# Designing an antibody Fv against a KOW motif-containing protein

The target is the KOW motif-containing protein from Staphylococcus aureus.

Target sequence: LKQMGLKEKRIDVQLEVGEQVRIKSAPFANQVGEVQEIETDKFKLTALVDMFGRETPVEVEFDQIENL

Starting Fv, with VH and VL each numbered sequentially: VH: QVQLVQSGAEMKKPGSSVKVSCKASGGTSRSYIIDWVRQAPGQGLEWMGGILLVRDKPKYAEKFQGRLTITADRATNTAYMELSSLRFEDTAIYYCARASTSIESFQALAYWGQGTLVTVSS VL: DIVMTQSPLSLPVTPGEPASISCRSNQSLSPENNPTGLNWYLQRPGQSPQVLIYFASNRFPGVPDRFSGSGSGTDFTLKISRVEAEDVGVYYCMQIFQEPYTFGPGTKVDIK

Every structure and every effect on binding described here comes from computation, not experiment.

## 1. What happens with glutamine in place of VH Arg55 and arginine in place of VL Ile96?

In the starting design, the first baseline, VH Arg55 forms salt bridges with target Glu34 and Glu55, while VL Ile96 rests against target Phe52. The variant underperforms in silico and is dropped. It cannot be placed reliably on the target, so its contacts are unknown. Removing a favorable charge or putting one beside an aromatic ring could each be responsible.

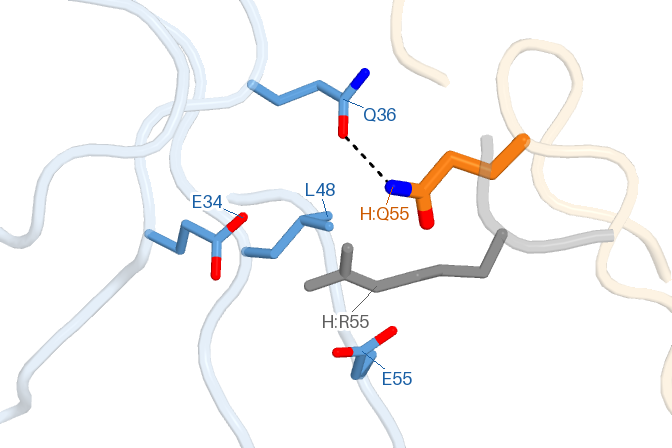
Glutamine (orange) in place of VH Arg55 (gray), with target Glu34, Gln36, Leu48 and Glu55 (blue). Each close-up shows one of several predicted models, with close polar atoms joined by dashes; some don't hold up in repeat predictions, and the text doesn't count them.

## 2. What do asparagine in place of VH Arg30 and tryptophan in place of VH Tyr32 do?

VH Arg30 makes a backbone hydrogen bond to target Glu37, and VH Tyr32 grazes target Pro57. Predicted binding is about the same, so the baseline stays. Asparagine keeps the backbone bond, which needs no particular side chain, and tryptophan finds no lasting partner.

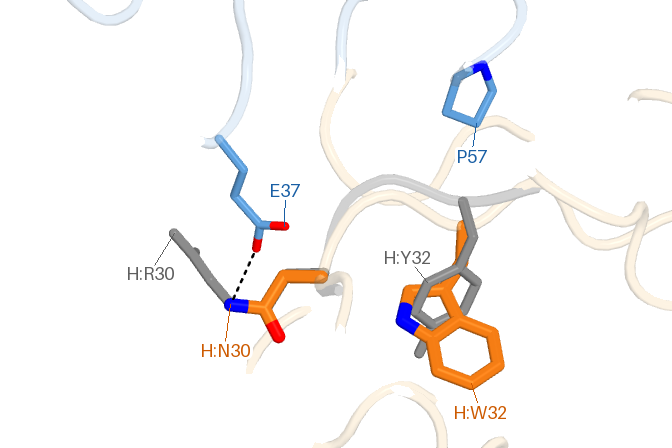
Asparagine in place of VH Arg30 and tryptophan in place of VH Tyr32, with target Glu37 and Pro57.

## 3. How do serine in place of VH Arg30 and phenylalanine in place of VL Tyr101 fare?

VH Arg30 has its backbone bond to target Glu37, while VL Tyr101 lies against target Arg54 and hydrogen-bonds to it. The variant is level with the baseline in silico and is not kept. Serine also bonds to Glu37, and phenylalanine retains the packing on Arg54 without the hydrogen bond. The ring may matter more than its hydroxyl.

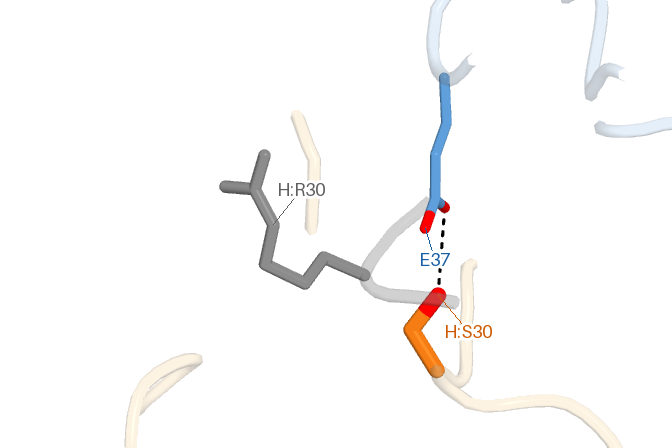
Serine in place of VH Arg30, with target Glu37.

## 4. What about alanine in place of VH Arg30 and tryptophan in place of VH Phe106?

VH Arg30 bonds through backbone to target Glu37, and VH Phe106 sits among target Phe28, Met51, Thr56 and Val58. The prediction hardly moves, and the baseline stands. Alanine preserves the backbone bond. Tryptophan trades target Thr56 for Val49, while VL Asn33 loses its backbone bond to target Gln31. This largely hydrophobic patch appears to accept a bigger ring without rewarding it.

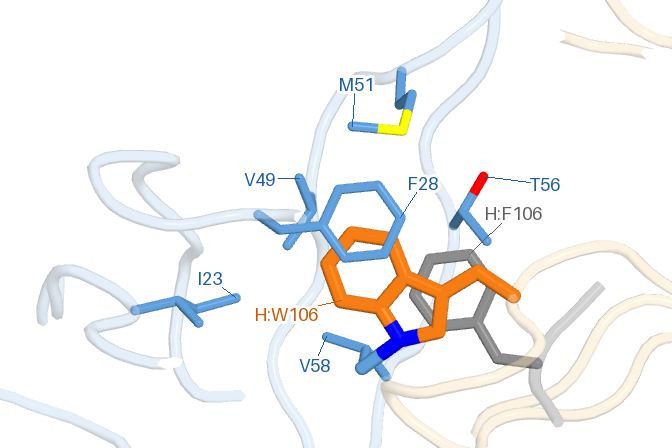
Tryptophan in place of VH Phe106, with target Phe28, Val49, Met51, Thr56 and Val58.

## 5. What does methionine in place of VL Pro35 change?

VL Pro35, in CDR-L1, touches target Pro27 and Met51. The mutation is neutral in silico and is set aside. Methionine reaches target Phe28, Met51 and Phe52, but VL Pro31 and Asn34 leave Phe52, and VL Asn33 loses its bond to target Gln31. The new packing probably just offsets what the loop gives up.

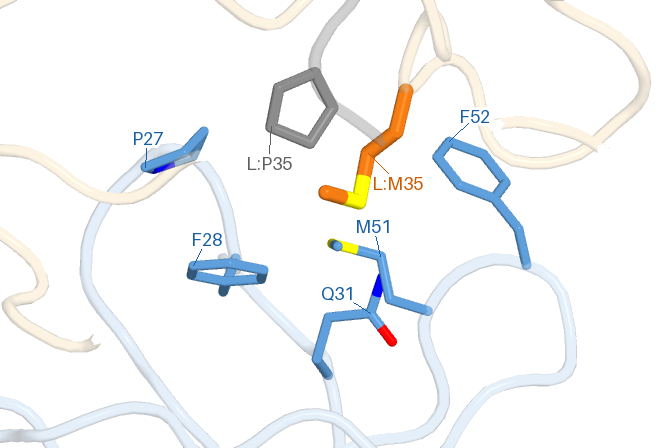
Methionine in place of VL Pro35, with target Pro27, Phe28, Gln31, Met51 and Phe52.

## 6. How does tryptophan in place of VH Asp35 fare?

VH Asp35, in CDR-H1, forms a salt bridge with target Arg54. The result is a predicted loss, so aspartate stays. Tryptophan only brushes Arg54, VH Ile33 loses its packing there, and VH Thr101 loses a hydrogen bond to target Glu59. New bonds to Arg54 from VH Gln107 and VL Ile96 apparently cannot make up for the lost charge pair and neighboring contacts.

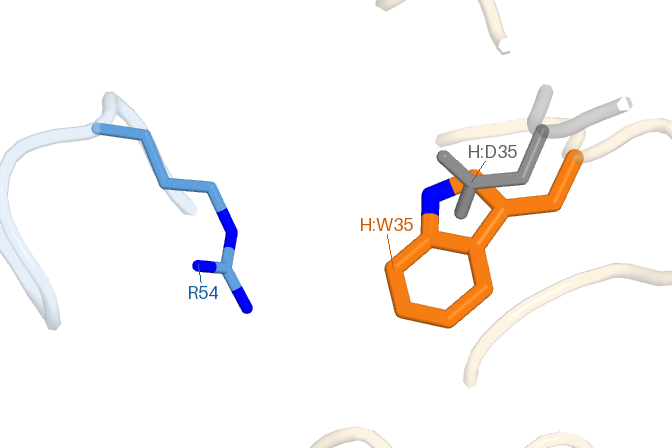
Tryptophan in place of VH Asp35, with target Arg54.

## 7. What follows from tyrosine in place of VH Ser29 and glycine in place of VH Gln107?

VH Ser29 hydrogen-bonds to target Glu37, and VH Gln107, in CDR-H3, bonds to and lies against target Thr56. This variant outperforms in silico and becomes the baseline.

Tyrosine spreads across target Glu37, Glu39 and Glu59, while glycine scarcely reaches Thr56. VH Ile33, Ile103 and Phe106 gain packing on target Thr56, Ile23 and Val49, respectively. Removing the glutamine side chain may let these hydrophobic residues settle closer, although neither mutation is tested alone.

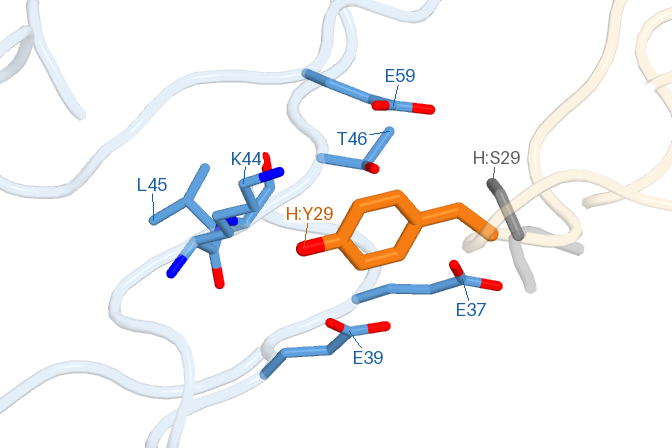
Tyrosine in place of VH Ser29, with target Glu37, Glu39, Lys44, Thr46 and Glu59.

## 8. What happens with histidine in place of both VH Ile51 and VH Ser100, and leucine in place of VH Ser102?

The original residues make only glancing contact with target Arg54, Pro57 and Val58, respectively. The variant underperforms in silico and is discarded. Neither histidine holds a target contact, though leucine meets target Glu59. Contacts elsewhere are both gained and lost, giving no clear explanation. The larger side chains may disturb the loops.

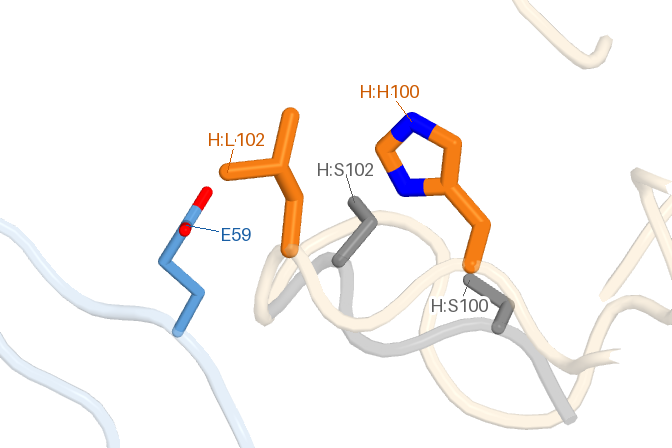
Leucine in place of VH Ser102 and histidine in place of VH Ser100, with target Glu59.

## 9. What do serine in place of VH Tyr29, glycine in place of VH Asp56 and valine in place of VH Ala99 do?

VH Tyr29 covers target Glu37, Glu39 and Glu59, and the other two have no persistent target contact. Predicted binding is essentially unchanged, so the baseline keeps tyrosine. Serine regains its hydrogen bond to Glu37, joined by the VH Ser31 backbone, while glycine and valine stay uninvolved. Hydrogen bonding seems able to stand in for ring packing here.

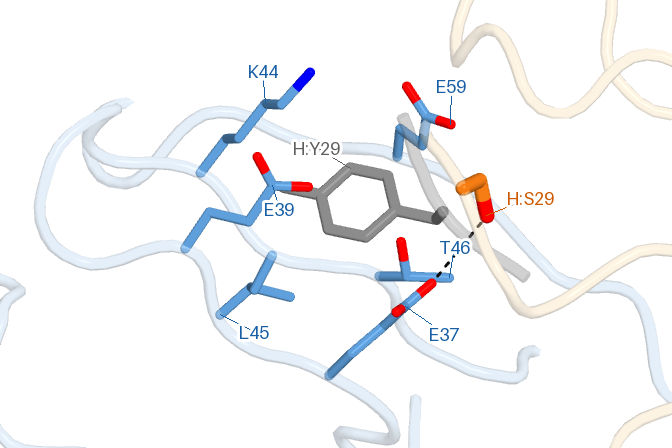
Serine in place of VH Tyr29, with target Glu37, Glu39, Lys44, Thr46 and Glu59.

## 10. How do threonine in place of VH Lys57 and leucine in place of VL Phe97 fare?

VH Lys57 forms a salt bridge with target Glu55, and VL Phe97 leans on target Phe52. The variant roughly ties in silico and is not adopted. Threonine gives up the bridge, while leucine maintains the Phe52 contact. That bridge may be dispensable because VH Arg55 can also pair with Glu55.

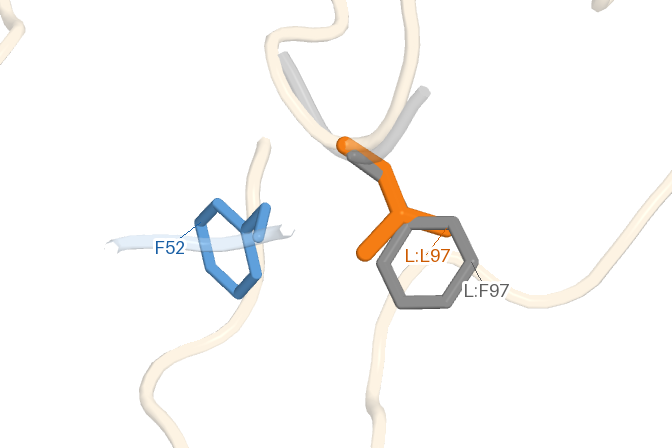
Leucine in place of VL Phe97, with target Phe52.

## 11. What does leucine in place of VL Phe97 do alone?

VL Phe97 meets target Phe52 from CDR-L3. There is no appreciable predicted change, and the baseline remains. Leucine packs against the same ring, suggesting that this contact does not require an aromatic partner.

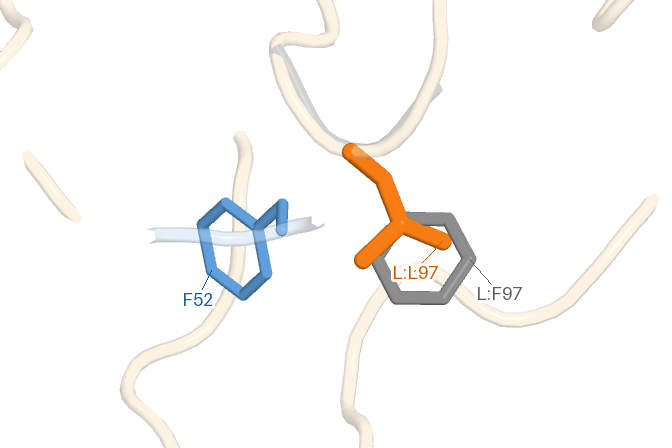
Leucine in place of VL Phe97, beside target Phe52.

## 12. What does leucine in place of VL Glu99 change?

VL Glu99, in CDR-L3, forms a salt bridge with target Arg54 in the starting design but only skims it in the current baseline. The mutation brings a predicted gain and is carried forward.

Leucine lies against target Gly53. VH Phe106 gains contact with target Phe52 as VL Pro31 and Asn34 lose it, with Asn34 moving onto target Met51. VH Ser31 adds a backbone bond to target Glu37, and VH Ile103 leaves target Ile23. Glycine leaves its backbone accessible, so a nonpolar cover plausibly suits this loop better than a poorly paired charge.

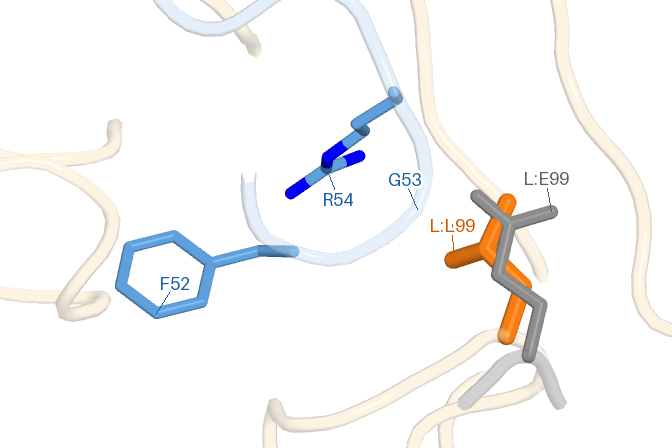
Leucine in place of VL Glu99, with target Phe52, Gly53 and Arg54.

## 13. What happens with glutamate in place of VH Gly50?

VH Gly50, in CDR-H2, has only marginal contact with target Arg54. The variant shows a predicted loss, and glycine stays. Glutamate packs against Arg54 and forms a salt bridge with it, but VL Leu99 comes off target Gly53, VL Tyr101 stops packing on target Phe52, and VH Ser31 loses its backbone bond to target Glu37. The added side chain probably crowds an arginine already paired with VH Asp35.

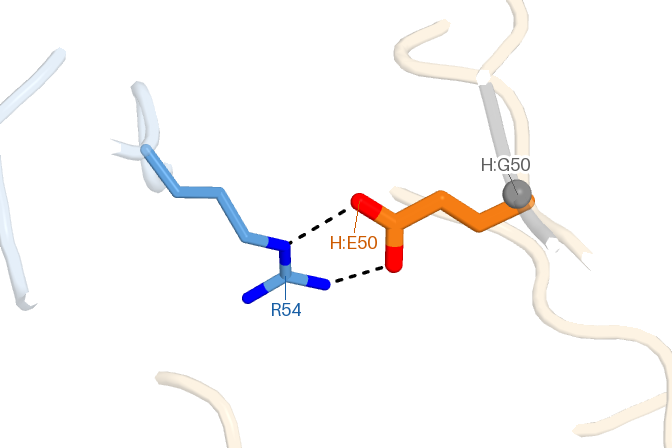
Glutamate in place of VH Gly50, with target Arg54.

## 14. What follows from asparagine in place of VH Ser31, glutamine in place of VH Asp35 and tyrosine in place of VH Phe106?

VH Ser31 bonds to target Glu37 and touches Thr46, and VH Asp35 pairs with target Arg54. VH Phe106 nestles among target Phe28, Met51, Phe52, Thr56 and Val58. The predicted loss is large, and the variant is dropped. No dependable binding arrangement emerges. Neutralizing the arginine's partner and bringing a hydroxyl into a hydrophobic patch are plausible causes, but the mutations' effects cannot be separated.

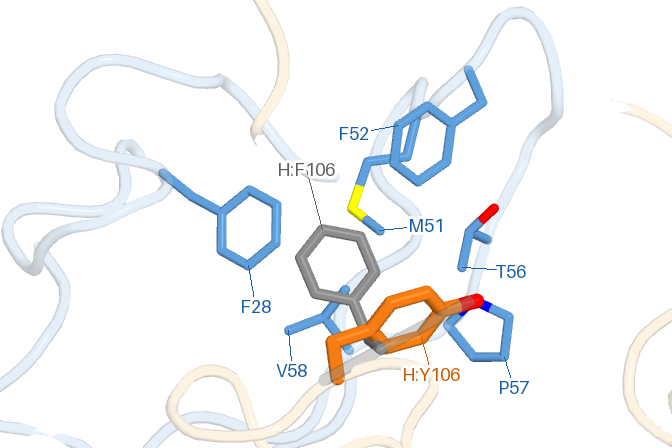
Tyrosine in place of VH Phe106, with target Phe28, Met51, Phe52, Thr56 and Val58.

## 15. How does leucine in place of VL Phe97 fare in the current baseline?

With VL Leu99 present, VL Phe97 only grazes target Phe52 and Gly53. The mutation is again neutral in silico and is not kept. Leucine touches the same residues just as lightly, so this position appears peripheral.

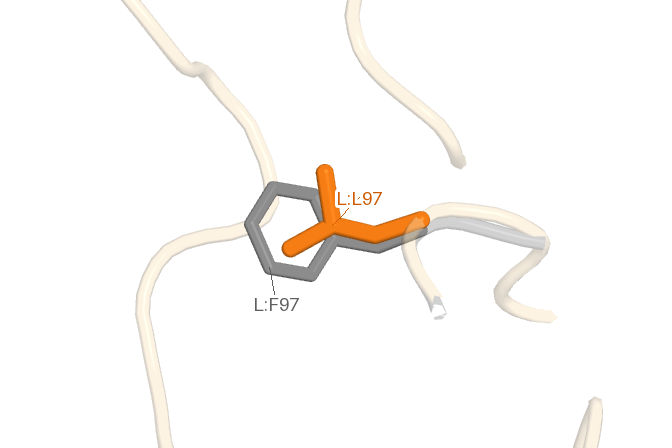
Leucine in place of VL Phe97, with no target residue near enough to be drawn.

## 16. What does lysine in place of VH Arg55 do?

VH Arg55, in CDR-H2, bridges target Glu34 and Glu55 and rests on Leu48. Predicted binding holds steady, and arginine stays. Lysine keeps the Glu34 bridge and Leu48 packing, while VH Lys57 picks up Glu55. Either positive side chain seems adequate, at least with a neighbor to share the work.

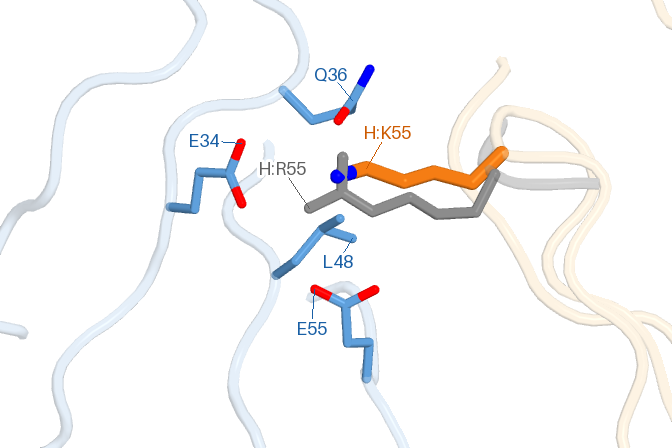
Lysine in place of VH Arg55, with target Glu34, Gln36, Leu48 and Glu55.

## 17. What happens with serine in place of VH Tyr29, phenylalanine in place of VH Ile103 and methionine in place of VH Phe106?

VH Tyr29 lies across target Glu37, Glu39, Lys44, Thr46 and Glu59. VH Ile103 and Phe106 both touch target Phe28 and Val58, with Phe106 also reaching target Met51, Phe52 and Thr56. The variant outperforms in silico and becomes the baseline.

Serine hydrogen-bonds to target Glu37 and Thr46 and still touches Glu59. VH Phe103 keeps isoleucine's contacts and extends to target Ile23, Ser25, Ala26, Pro27, Val60 and Gln64. VH Met106 fits against target Phe28, Val49, Met51 and Val58, and VH Thr28 gains a bond to target Glu59. The new ring may fill this surface more fully while flexible methionine adapts beside it, but the credit belongs to the combination.

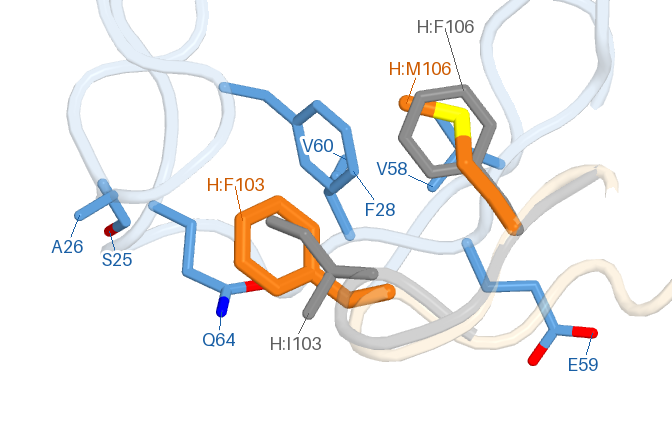
Phenylalanine in place of VH Ile103 and methionine in place of VH Phe106, with target Ser25, Ala26, Phe28, Val58, Val60 and Gln64.

## What does this target want from a binder?

Variant 17 is the best design overall and outperforms the start by a wide margin in silico. It carries VH Phe103, Met106 and Gly107 and VL Leu99, with VH Ser29 restored.

Final Fv: VH: QVQLVQSGAEMKKPGSSVKVSCKASGGTSRSYIIDWVRQAPGQGLEWMGGILLVRDKPKYAEKFQGRLTITADRATNTAYMELSSLRFEDTAIYYCARASTSFESMGALAYWGQGTLVTVSS VL: DIVMTQSPLSLPVTPGEPASISCRSNQSLSPENNPTGLNWYLQRPGQSPQVLIYFASNRFPGVPDRFSGSGSGTDFTLKISRVEAEDVGVYYCMQIFQLPYTFGPGTKVDIK

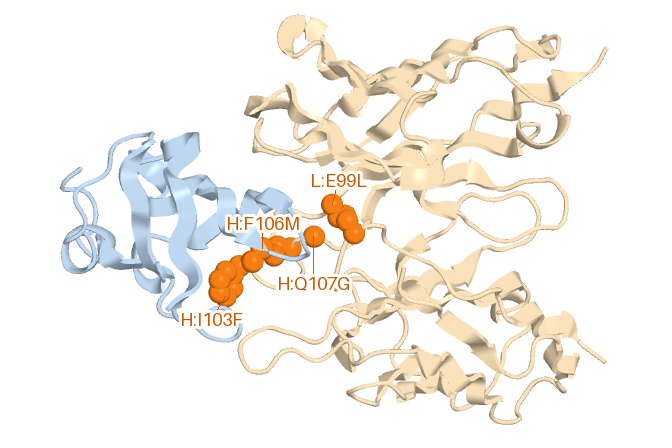
The final complex, with the target in pale blue, the binder in pale orange and side chains that differ from the start as orange spheres.

The predictions favor hydrophobic CDR-H3 side chains over the patch around target Phe28, Met51 and Val58. The best combination has phenylalanine at VH 103, methionine at VH 106 and glycine at VH 107, with VH Thr101 bonding backbone to backbone with target Glu59. Along target Phe52, Gly53 and Arg54, they favor nonpolar cover from VL Ile96 and Leu99 and a ring at VL 101.

They also favor specific charge partners: aspartate at VH 35 for target Arg54, and arginine or lysine at VH 55 for the acidic pair of target Glu34 and Glu55. VH 29 to 31 supply hydrogen bonds to target Glu37, for which small side chains appear sufficient. VH 30 and VL 97 tolerate the replacements tried.

The predictions argue against replacing VH Asp35 or adding a second acid at VH 50. With less certainty, because the mutations come in groups, they also disfavor removing the charge at VH 55, adding one at VL 96, placing a hydroxyl at VH 106, and introducing histidines at VH 51 and 100 together with leucine at VH 102.